Step-by-step redesign of a nanobody against an acetyltransferase

The target is a probable acetyltransferase from Reinekea blandensis, possibly one domain of it, and the binder is a nanobody.

Target sequence: MNVVEPSMDMVDAYKDYVQDCFDQGVSHYEEATENPQEALQSIIDAATGENLPEGYLPYKTYFAVEDGQISGAIRYRLGTNEFCENVIGHIGYETRPSRRKAGVATFLYTHVVKNCLHGRALVMCTIDNLGSVKVIESLPHRILGEAYNDHEQAIIRTYEVESPIV
Starting nanobody: EVQLVESGGGLVQPGGSLRLSCTTSTSLIYAEVVGWYRQAPGKQRELVASITRDGSTDYADSMKGRFTISRDNARNTVFLEMNNLTTEDTAVYYCNAKFKADPFSKLDYWGQGTQVTVSS

This is the structural model for those sequences.
């Protein structure tokens, strides 16, 4: 299993990945299933801030690749603003639902925290998402707070993380 | 977290007017779509009007010509001007804001609602 940055030669793998995610209830991938080439190009462009709405930060995406297939994706937002600090954080990830493996999320998250961070980052999850809690807490972290979120109908925990390298 | 606070509801006579306000705790530039919904007792919540980041508007058919949605990014506020109100417009009106920062972040927030009562 390797960490790979997006490139346009991955269109078929990306199409398969987002289709599996959408079929298993990840509704935000609907647009990507309709136009996978455009969706992949947009996440490549986002790494340099191209074609983003005003006020939105650049973000880098990394794929976990196994046997030519994408097993998961993680994104890391570059810089910070009020929206990142108060609403969406800097790190988010998901794994292929039909091939969900406990190691994929940890693999991606560890890669970003150890090798990619520019200072501190925020990551959020619902406290009843035990898988994500285990992933995030497997590395040095600080809990900044918890709040009930009406959209998720759950308590969201906000973590602060930094590179573990001294 | 995003907070949405509605105001401007109340009691009004048929034929009257009200202006509803929805103020957000974050900049409206991040919201892809902000909308007003309403729910009368025993009915499903229904769209009244919505406005996109670029200012495009959509109205339910029964509201066309009577209701106007607008936004003020400087005040982080979306307005609903309601004219020629009838008893059929009696409902709780909810503000909704939808955010999509990237393919992985799709957020949907609701306010607590404001009561509009049209009574003769």

Both chains are numbered sequentially as shown. The site poses a mixed chemical problem. Greasy and aromatic target surface (Tyr29, Ile43, Tyr56, Tyr59, Phe83, Ile88) lies among basic residues (Arg75, Arg77) and acidic ones (Glu31, Glu82, Glu94), so a binder has to bury nonpolar groups and answer charges of both signs. The starting nanobody does this mostly with its third loop: Phe104 sits among Tyr29, Thr61, Ala73, Arg75 and Glu94 of the target, Asp102 pairs with Arg77, and Lys100 pairs with Glu31. From the first loop, Tyr30 covers Gly55, Tyr56, Glu82 and Phe83.

No laboratory measurement stands behind these notes; the structures are computed, and each effect is called from a structure prediction model's own rating of the interface. Each step mutates the template, meaning the best design so far.

1. The effect of aspartate in place of Ser105 together with tyrosine in place of Leu107 on binding is predicted to be detrimental. The template stays as it is. Ser105 has no steady partner, whereas Asp105 forms salt bridges with target Arg75 and Arg77. Leu107 only grazes the target, and Tyr107 packs on Ile88 and His151. The hydrogen bond from Thr26 to target Glu82 disappears, but the contacts as a whole do not explain the decline.

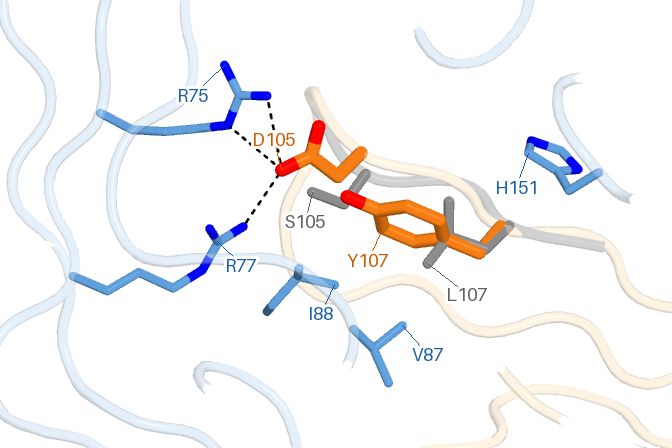
Close-up of aspartate in place of Ser105 and tyrosine in place of Leu107, with the old side chains gray, the new ones orange, and target residues including Arg75, Arg77, Ile88 and His151 blue. In every panel, a dashed line is a polar contact in that particular model; only those that persist from model to model count as bonds in the text.

2. The variant with asparagine in place of Thr26 and phenylalanine in place of Tyr109 is expected to bind the target much worse, and it is set aside. Thr26 hydrogen-bonds to target Glu82; Asn26 makes only loose contact there. Tyr109 hydrogen-bonds to target Asn149 and packs on His151, while Phe109 keeps little more than a touch of Asn149. Phenylalanine has no hydroxyl, which probably accounts for the lost hydrogen bond, though the two mutations cannot be judged separately.

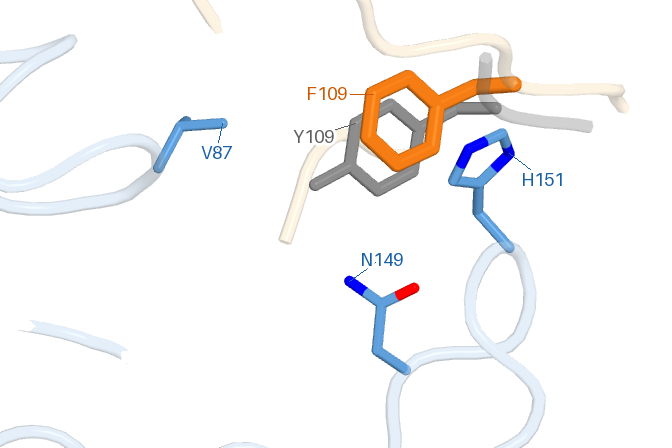
Close-up of phenylalanine in place of Tyr109, with target residues Val87, Asn149 and His151.

3. For binding to the target, threonine in place of Ser105 with isoleucine in place of Leu107 is predicted to be neutral, so the template is unchanged. Thr105 gains only faint contact with Arg75 and Ile88, and Ile107 touches Val87 and Ile88 about as lightly as leucine does. Nearby, Lys106 picks up a salt bridge with target Glu31 while Tyr109 loses its hydrogen bond to Asn149. These shifts may offset each other.

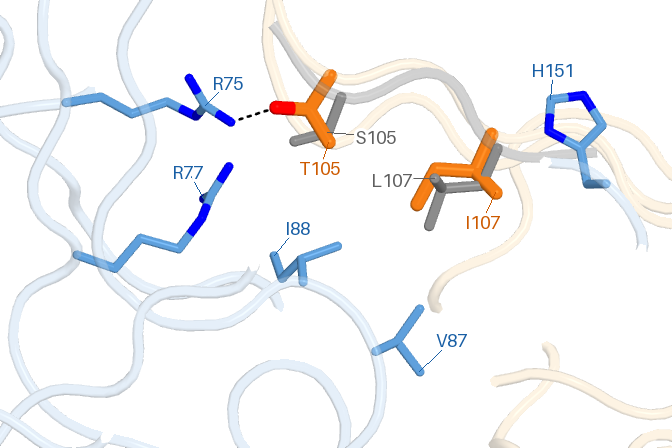
Close-up of threonine in place of Ser105 and isoleucine in place of Leu107, with target residues Arg75, Arg77, Val87, Ile88 and His151.

4. Valine in place of Ala101 with histidine in place of Phe104 is likely, relative to the template, detrimental to binding the target in this model. The template is kept. Val101 holds the contact with target Tyr56 and adds Phe83. His104 gains a hydrogen bond to Tyr29 and packing on His28, but gives up Thr61, Ala73 and Glu94. The smaller, more polar ring perhaps fills this pocket less well than phenylalanine.

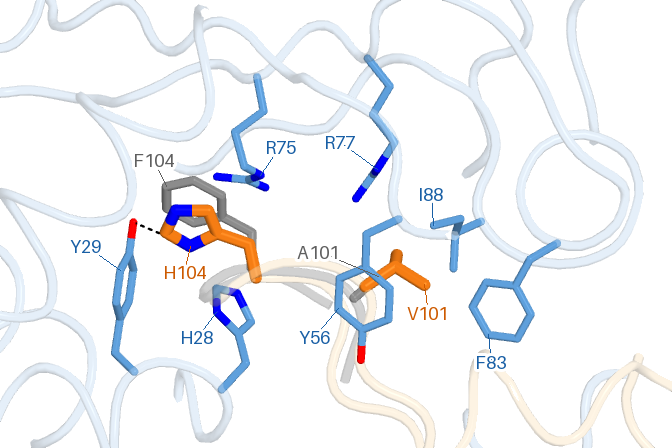
Close-up of valine in place of Ala101 and histidine in place of Phe104, with target residues including His28, Tyr29, Tyr56, Arg75 and Phe83.

5. For this binder, serine in place of Tyr30 with arginine in place of Lys100 is predicted to hinder binding severely, and neither mutation is carried forward. In the template, Tyr30 packs on target Gly55, Tyr56, Glu82 and Phe83 and hydrogen-bonds to Asn81, while Lys100 pairs with Glu31. The model places neither new side chain reliably, so there are no new contacts to compare. Serine lacks the aromatic ring, a plausible part of the loss; arginine at least keeps the positive charge.

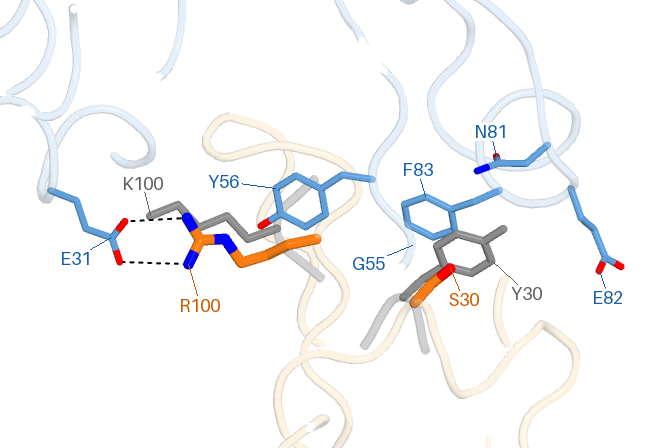
Close-up of serine in place of Tyr30 and arginine in place of Lys100, with target residues Glu31, Gly55, Tyr56, Asn81, Glu82 and Phe83.

6. The effect of arginine in place of Tyr30 and tyrosine in place of Lys100 on binding is predicted to be strongly detrimental. The template remains. Again neither replacement settles into a trustworthy position. Arg30 is long but not aromatic, and Tyr100 cannot supply the charge that Lys100 offers to target Glu31. Either change could be responsible.

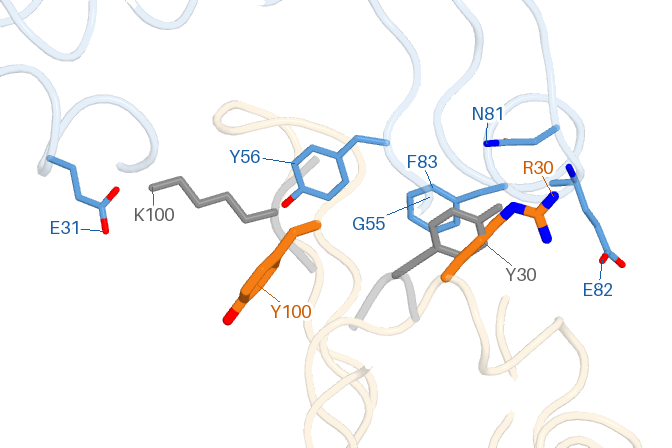
Close-up of arginine in place of Tyr30 and tyrosine in place of Lys100, with target residues Glu31, Gly55, Tyr56, Asn81, Glu82 and Phe83.

7. The variant with asparagine in place of Tyr30 and tyrosine in place of Phe104 is expected to bind the target worse, so the template stands. Asn30 still packs on Phe83 and hydrogen-bonds to the backbone of Gly55, but leaves Tyr56 and Glu82 uncovered. Tyr104 packs on His28, Tyr29, Tyr59 and Arg75 and loses Thr61, Ala73 and Glu94. The smaller side chain at position 30 probably buries less surface.

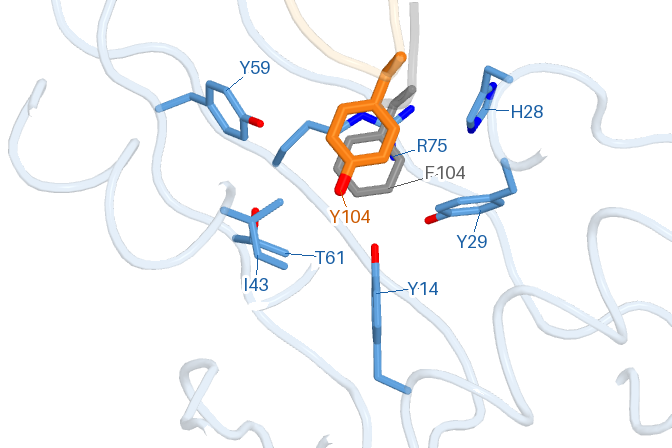
Close-up of tyrosine in place of Phe104, with target residues including His28, Tyr29, Tyr59, Thr61 and Arg75.

8. For binding to the target, methionine in place of Leu107 with phenylalanine in place of Tyr109 is predicted to be detrimental, and the template is retained. Met107 makes more contact than leucine, packing on Phe83, Val87, Ile88 and His151. Phe109 keeps its packing on His151 but not the hydrogen bond to Asn149, and Thr26 loses its own to Glu82. Lost polar contacts may outweigh the added greasy ones.

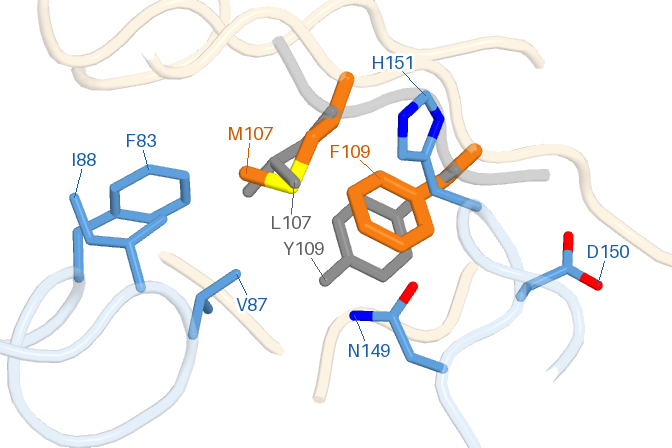
Close-up of methionine in place of Leu107 and phenylalanine in place of Tyr109, with target residues including Phe83, Val87, Ile88, Asn149 and His151.

9. Proline in place of Ala101 with arginine in place of Lys106 is likely, relative to the template, beneficial for binding the target, by the model's estimate. Both mutations enter the template. Pro101 keeps Tyr56, adds packing on Ile88, and its backbone hydrogen-bonds to Arg77. Arg106 still packs on His28 and adds a salt bridge with Glu31 and a backbone hydrogen bond to His151. The extra contacts fit the gain, but do not show which mutation matters more.

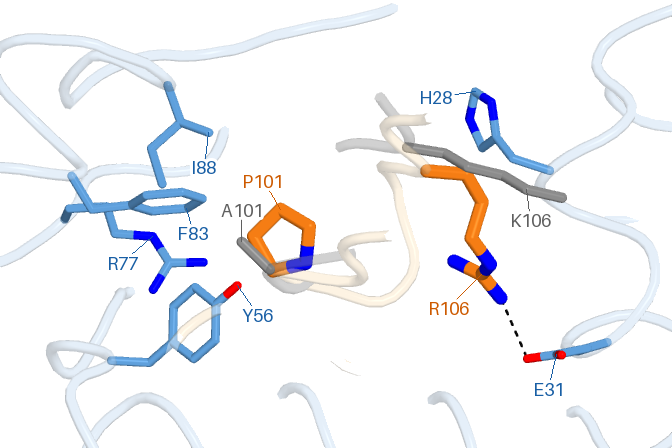
Close-up of proline in place of Ala101 and arginine in place of Lys106, with target residues His28, Glu31, Tyr56, Arg77, Phe83 and Ile88.

10. For this binder, glutamate in place of Asp102 with glycine in place of Arg106 is predicted to hinder binding severely. The template keeps Asp102 and Arg106. Asp102 forms salt bridges with target Arg75 and Arg77; Glu102 has the same charge but forms neither, packing instead on Leu52 and Tyr59. Gly106 loses every steady contact that Arg106 makes. The longer acid perhaps fits less well here, although the glycine may do much of the damage.

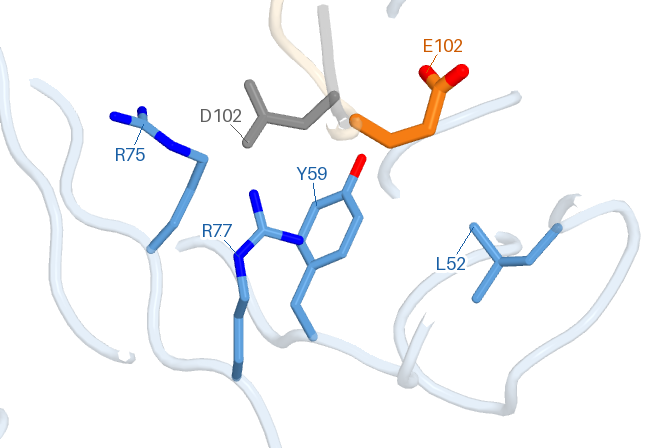
Close-up of glutamate in place of Asp102, with target residues Leu52, Tyr59, Arg75 and Arg77.

11. The effect of leucine in place of Ser105 and lysine in place of Arg106 on binding is predicted to be neutral, and the template does not change. Leu105 only brushes target Ile88. Lys106 reproduces the arginine's contacts: packing on His28, the salt bridge with Glu31 and the backbone hydrogen bond to His151. The shared positive charge plausibly makes this swap mild.

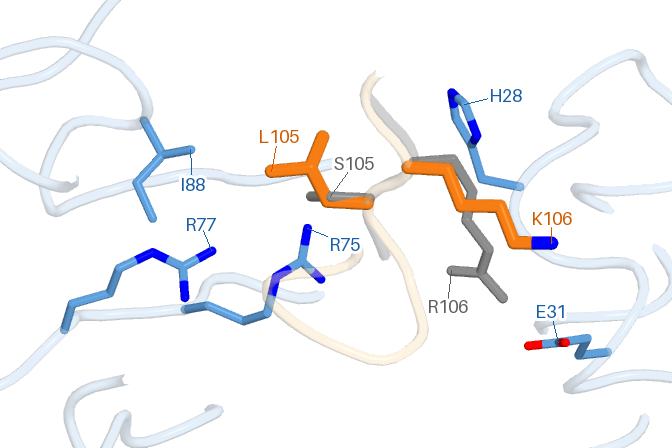
Close-up of leucine in place of Ser105 and lysine in place of Arg106, with target residues His28, Glu31, Arg75, Arg77 and Ile88.

12. The variant with tyrosine in place of Leu107 and glutamate in place of Asp108 is expected to bind the target worse, and is not adopted. Tyr107 packs on Val87, Ile88 and His151, more than leucine manages, and Glu108 keeps the backbone hydrogen bond to His151. Elsewhere, Pro101 loses its backbone hydrogen bond to Arg77 and Tyr109 loses its hydrogen bond to Asn149. Those losses may be the cost of fitting the bulkier side chains.

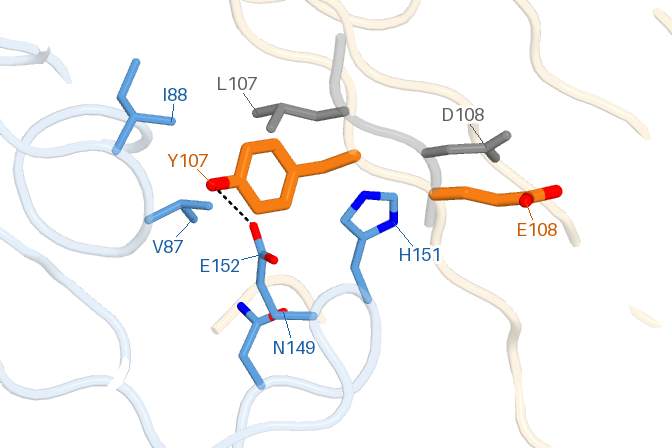
Close-up of tyrosine in place of Leu107 and glutamate in place of Asp108, with target residues Val87, Ile88, Asn149, His151 and Glu152.

13. For binding to the target, glutamate in place of Pro103 with leucine in place of Ser105 is predicted to be beneficial, and both mutations join the template. Pro103 packs only on Ile43. Glu103 packs on Ala39, Ser42 and Ile43, hydrogen-bonds to Ser42, and makes a backbone hydrogen bond to Tyr59. Leu105 now packs properly on Ile88. A polar group near Ser42 and a greasy one near Ile88 both look well matched, but their shares of the gain are not separated.

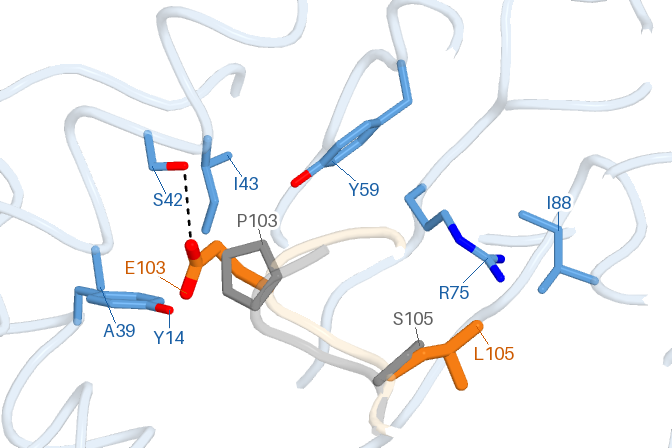
Close-up of glutamate in place of Pro103 and leucine in place of Ser105, with target residues including Ala39, Ser42, Ile43, Tyr59 and Ile88.

14. Proline in place of Arg53 with asparagine in place of Asp102 is likely, relative to the template, strongly detrimental to binding the target, as modelled. The template is unchanged. Arg53 packs on target Pro53, and its replacement touches nothing steadily. Asn102 still packs on Arg75 but loses both salt bridges, with Arg75 and Arg77. Asparagine carries no charge, a likely contributor to the loss.

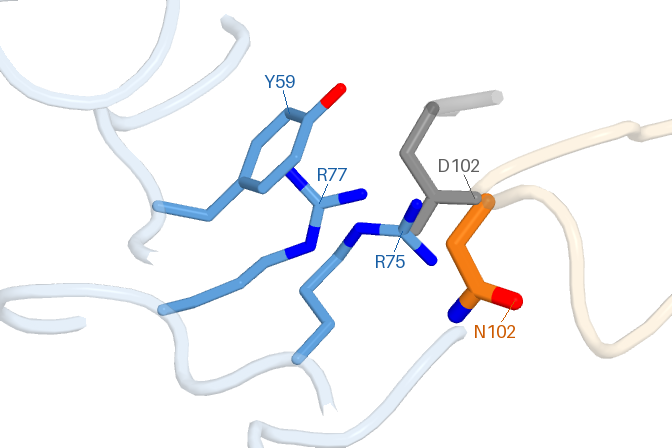
Close-up of asparagine in place of Asp102, with target residues Tyr59, Arg75 and Arg77.

15. For this binder, lysine in place of Arg106 with tyrosine in place of Leu107 is predicted to hinder binding, and the template holds. Lys106 still packs on His28, but the backbone hydrogen bond to His151 is gone. Tyr107 trades His151 for Ile88. Weaker engagement of His151 may explain the decline.

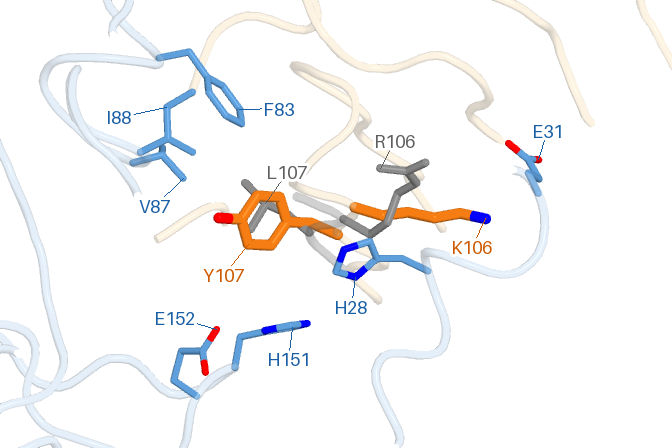
Close-up of lysine in place of Arg106 and tyrosine in place of Leu107, with target residues including His28, Glu31, Ile88 and His151.

16. The effect of isoleucine in place of Thr26 and tryptophan in place of Phe104 on binding is predicted to be neutral, so the template stays. Ile26 gives up the hydrogen bond to Glu82 and packs on Glu82, Phe83 and Val87. Trp104 keeps most of phenylalanine's neighbors and adds hydrogen bonds to Tyr29 and Glu94, but loses Ala73. Gains and losses seem to balance.

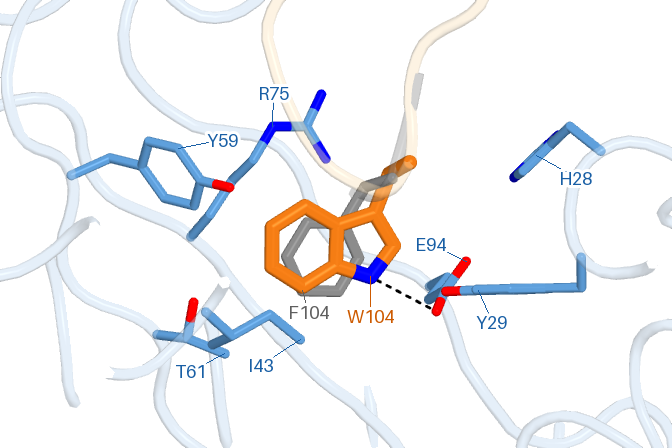
Close-up of tryptophan in place of Phe104, with target residues including Tyr29, Ile43, Tyr59, Arg75 and Glu94.

17. The variant with alanine in place of Ser27 and histidine in place of Phe104 is expected to bind the target about as well as the template, which is retained. Ala27 keeps the hydrogen bond to Glu82, since the backbone makes it. His104 packs on His28, Tyr29, Arg75 and Glu94 but loses Ile43, Tyr59, Thr61 and Ala73. The contacts alone would suggest a loss, and do not explain the tie.

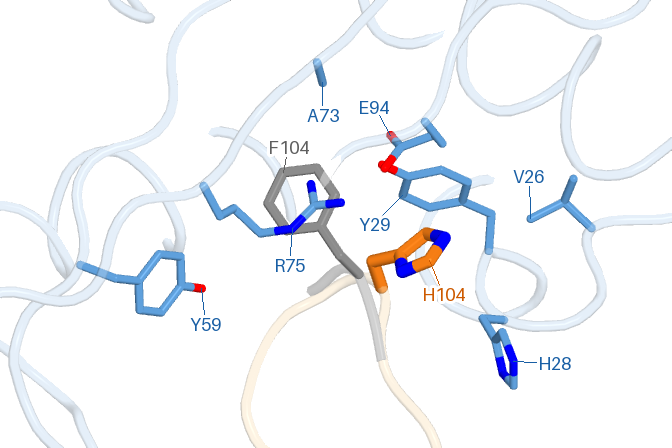
Close-up of histidine in place of Phe104, with target residues including His28, Tyr29, Tyr59, Ala73, Arg75 and Glu94.

18. For binding to the target, leucine in place of Pro101 with tyrosine in place of Phe104 is predicted to be strongly detrimental, and neither is kept. Leu101 packs on the same Tyr56, Phe83 and Ile88 but lacks proline's backbone hydrogen bond to Arg77. Tyr104 gains Tyr29 and a hydrogen bond to Thr61 while losing Ala73 and Glu94. The changes look modest beside so large a predicted drop.

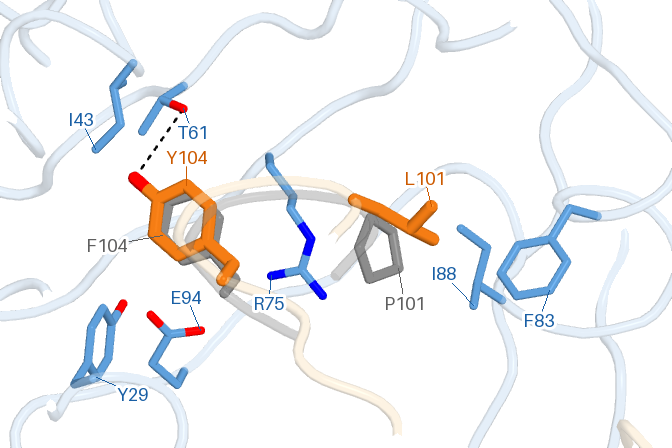
Close-up of leucine in place of Pro101 and tyrosine in place of Phe104, with target residues including Tyr29, Thr61, Arg75, Phe83 and Ile88.

The best design is therefore the template from step 13, carrying Pro101, Glu103, Leu105 and Arg106. It is predicted to bind far better than the starting nanobody.

Final nanobody: EVQLVESGGGLVQPGGSLRLSCTTSTSLIYAEVVGWYRQAPGKQRELVASITRDGSTDYADSMKGRFTISRDNARNTVFLEMNNLTTEDTAVYYCNAKFKPDEFLRLDYWGQGTQVTVSS

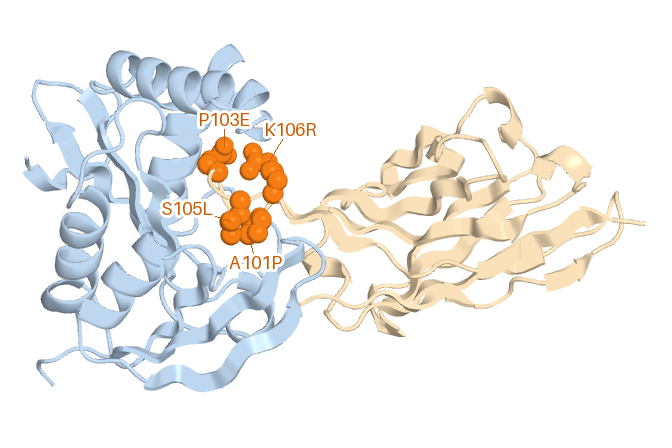
The whole final complex, with the target pale blue, the binder pale orange, and the side chains that differ from the start shown as orange spheres.

What this target wants, as far as the predictions show, is a third loop that alternates greasy and charged groups, backed by an aromatic residue from the first loop. At position 30 they favor tyrosine against Tyr56 and Phe83; serine, arginine and asparagine all fare worse, each alongside another mutation. At 102 they favor aspartate facing Arg75 and Arg77, since neither glutamate nor asparagine keeps those salt bridges, though both were tried with a second risky change. Position 104 calls for a ring: phenylalanine is never beaten, tryptophan and histidine can tie, and tyrosine appears only in losing pairs.

The gains come in pairs, so credit stays shared: proline at 101 with arginine at 106, then glutamate at 103 by Ser42 with leucine at 105 by Ile88. At 106 a positive side chain is favored; lysine ranges from equal to worse, and glycine is best avoided. Lysine at 100, opposite Glu31, is also worth keeping, though it was only changed together with Tyr30. Tyrosine at 109 is the safer choice, because both phenylalanine variants lose the hydrogen bond to Asn149. At 107, tyrosine loses in all three of its pairings despite added packing, a reminder that more contact at one position does not ensure a better predicted interface.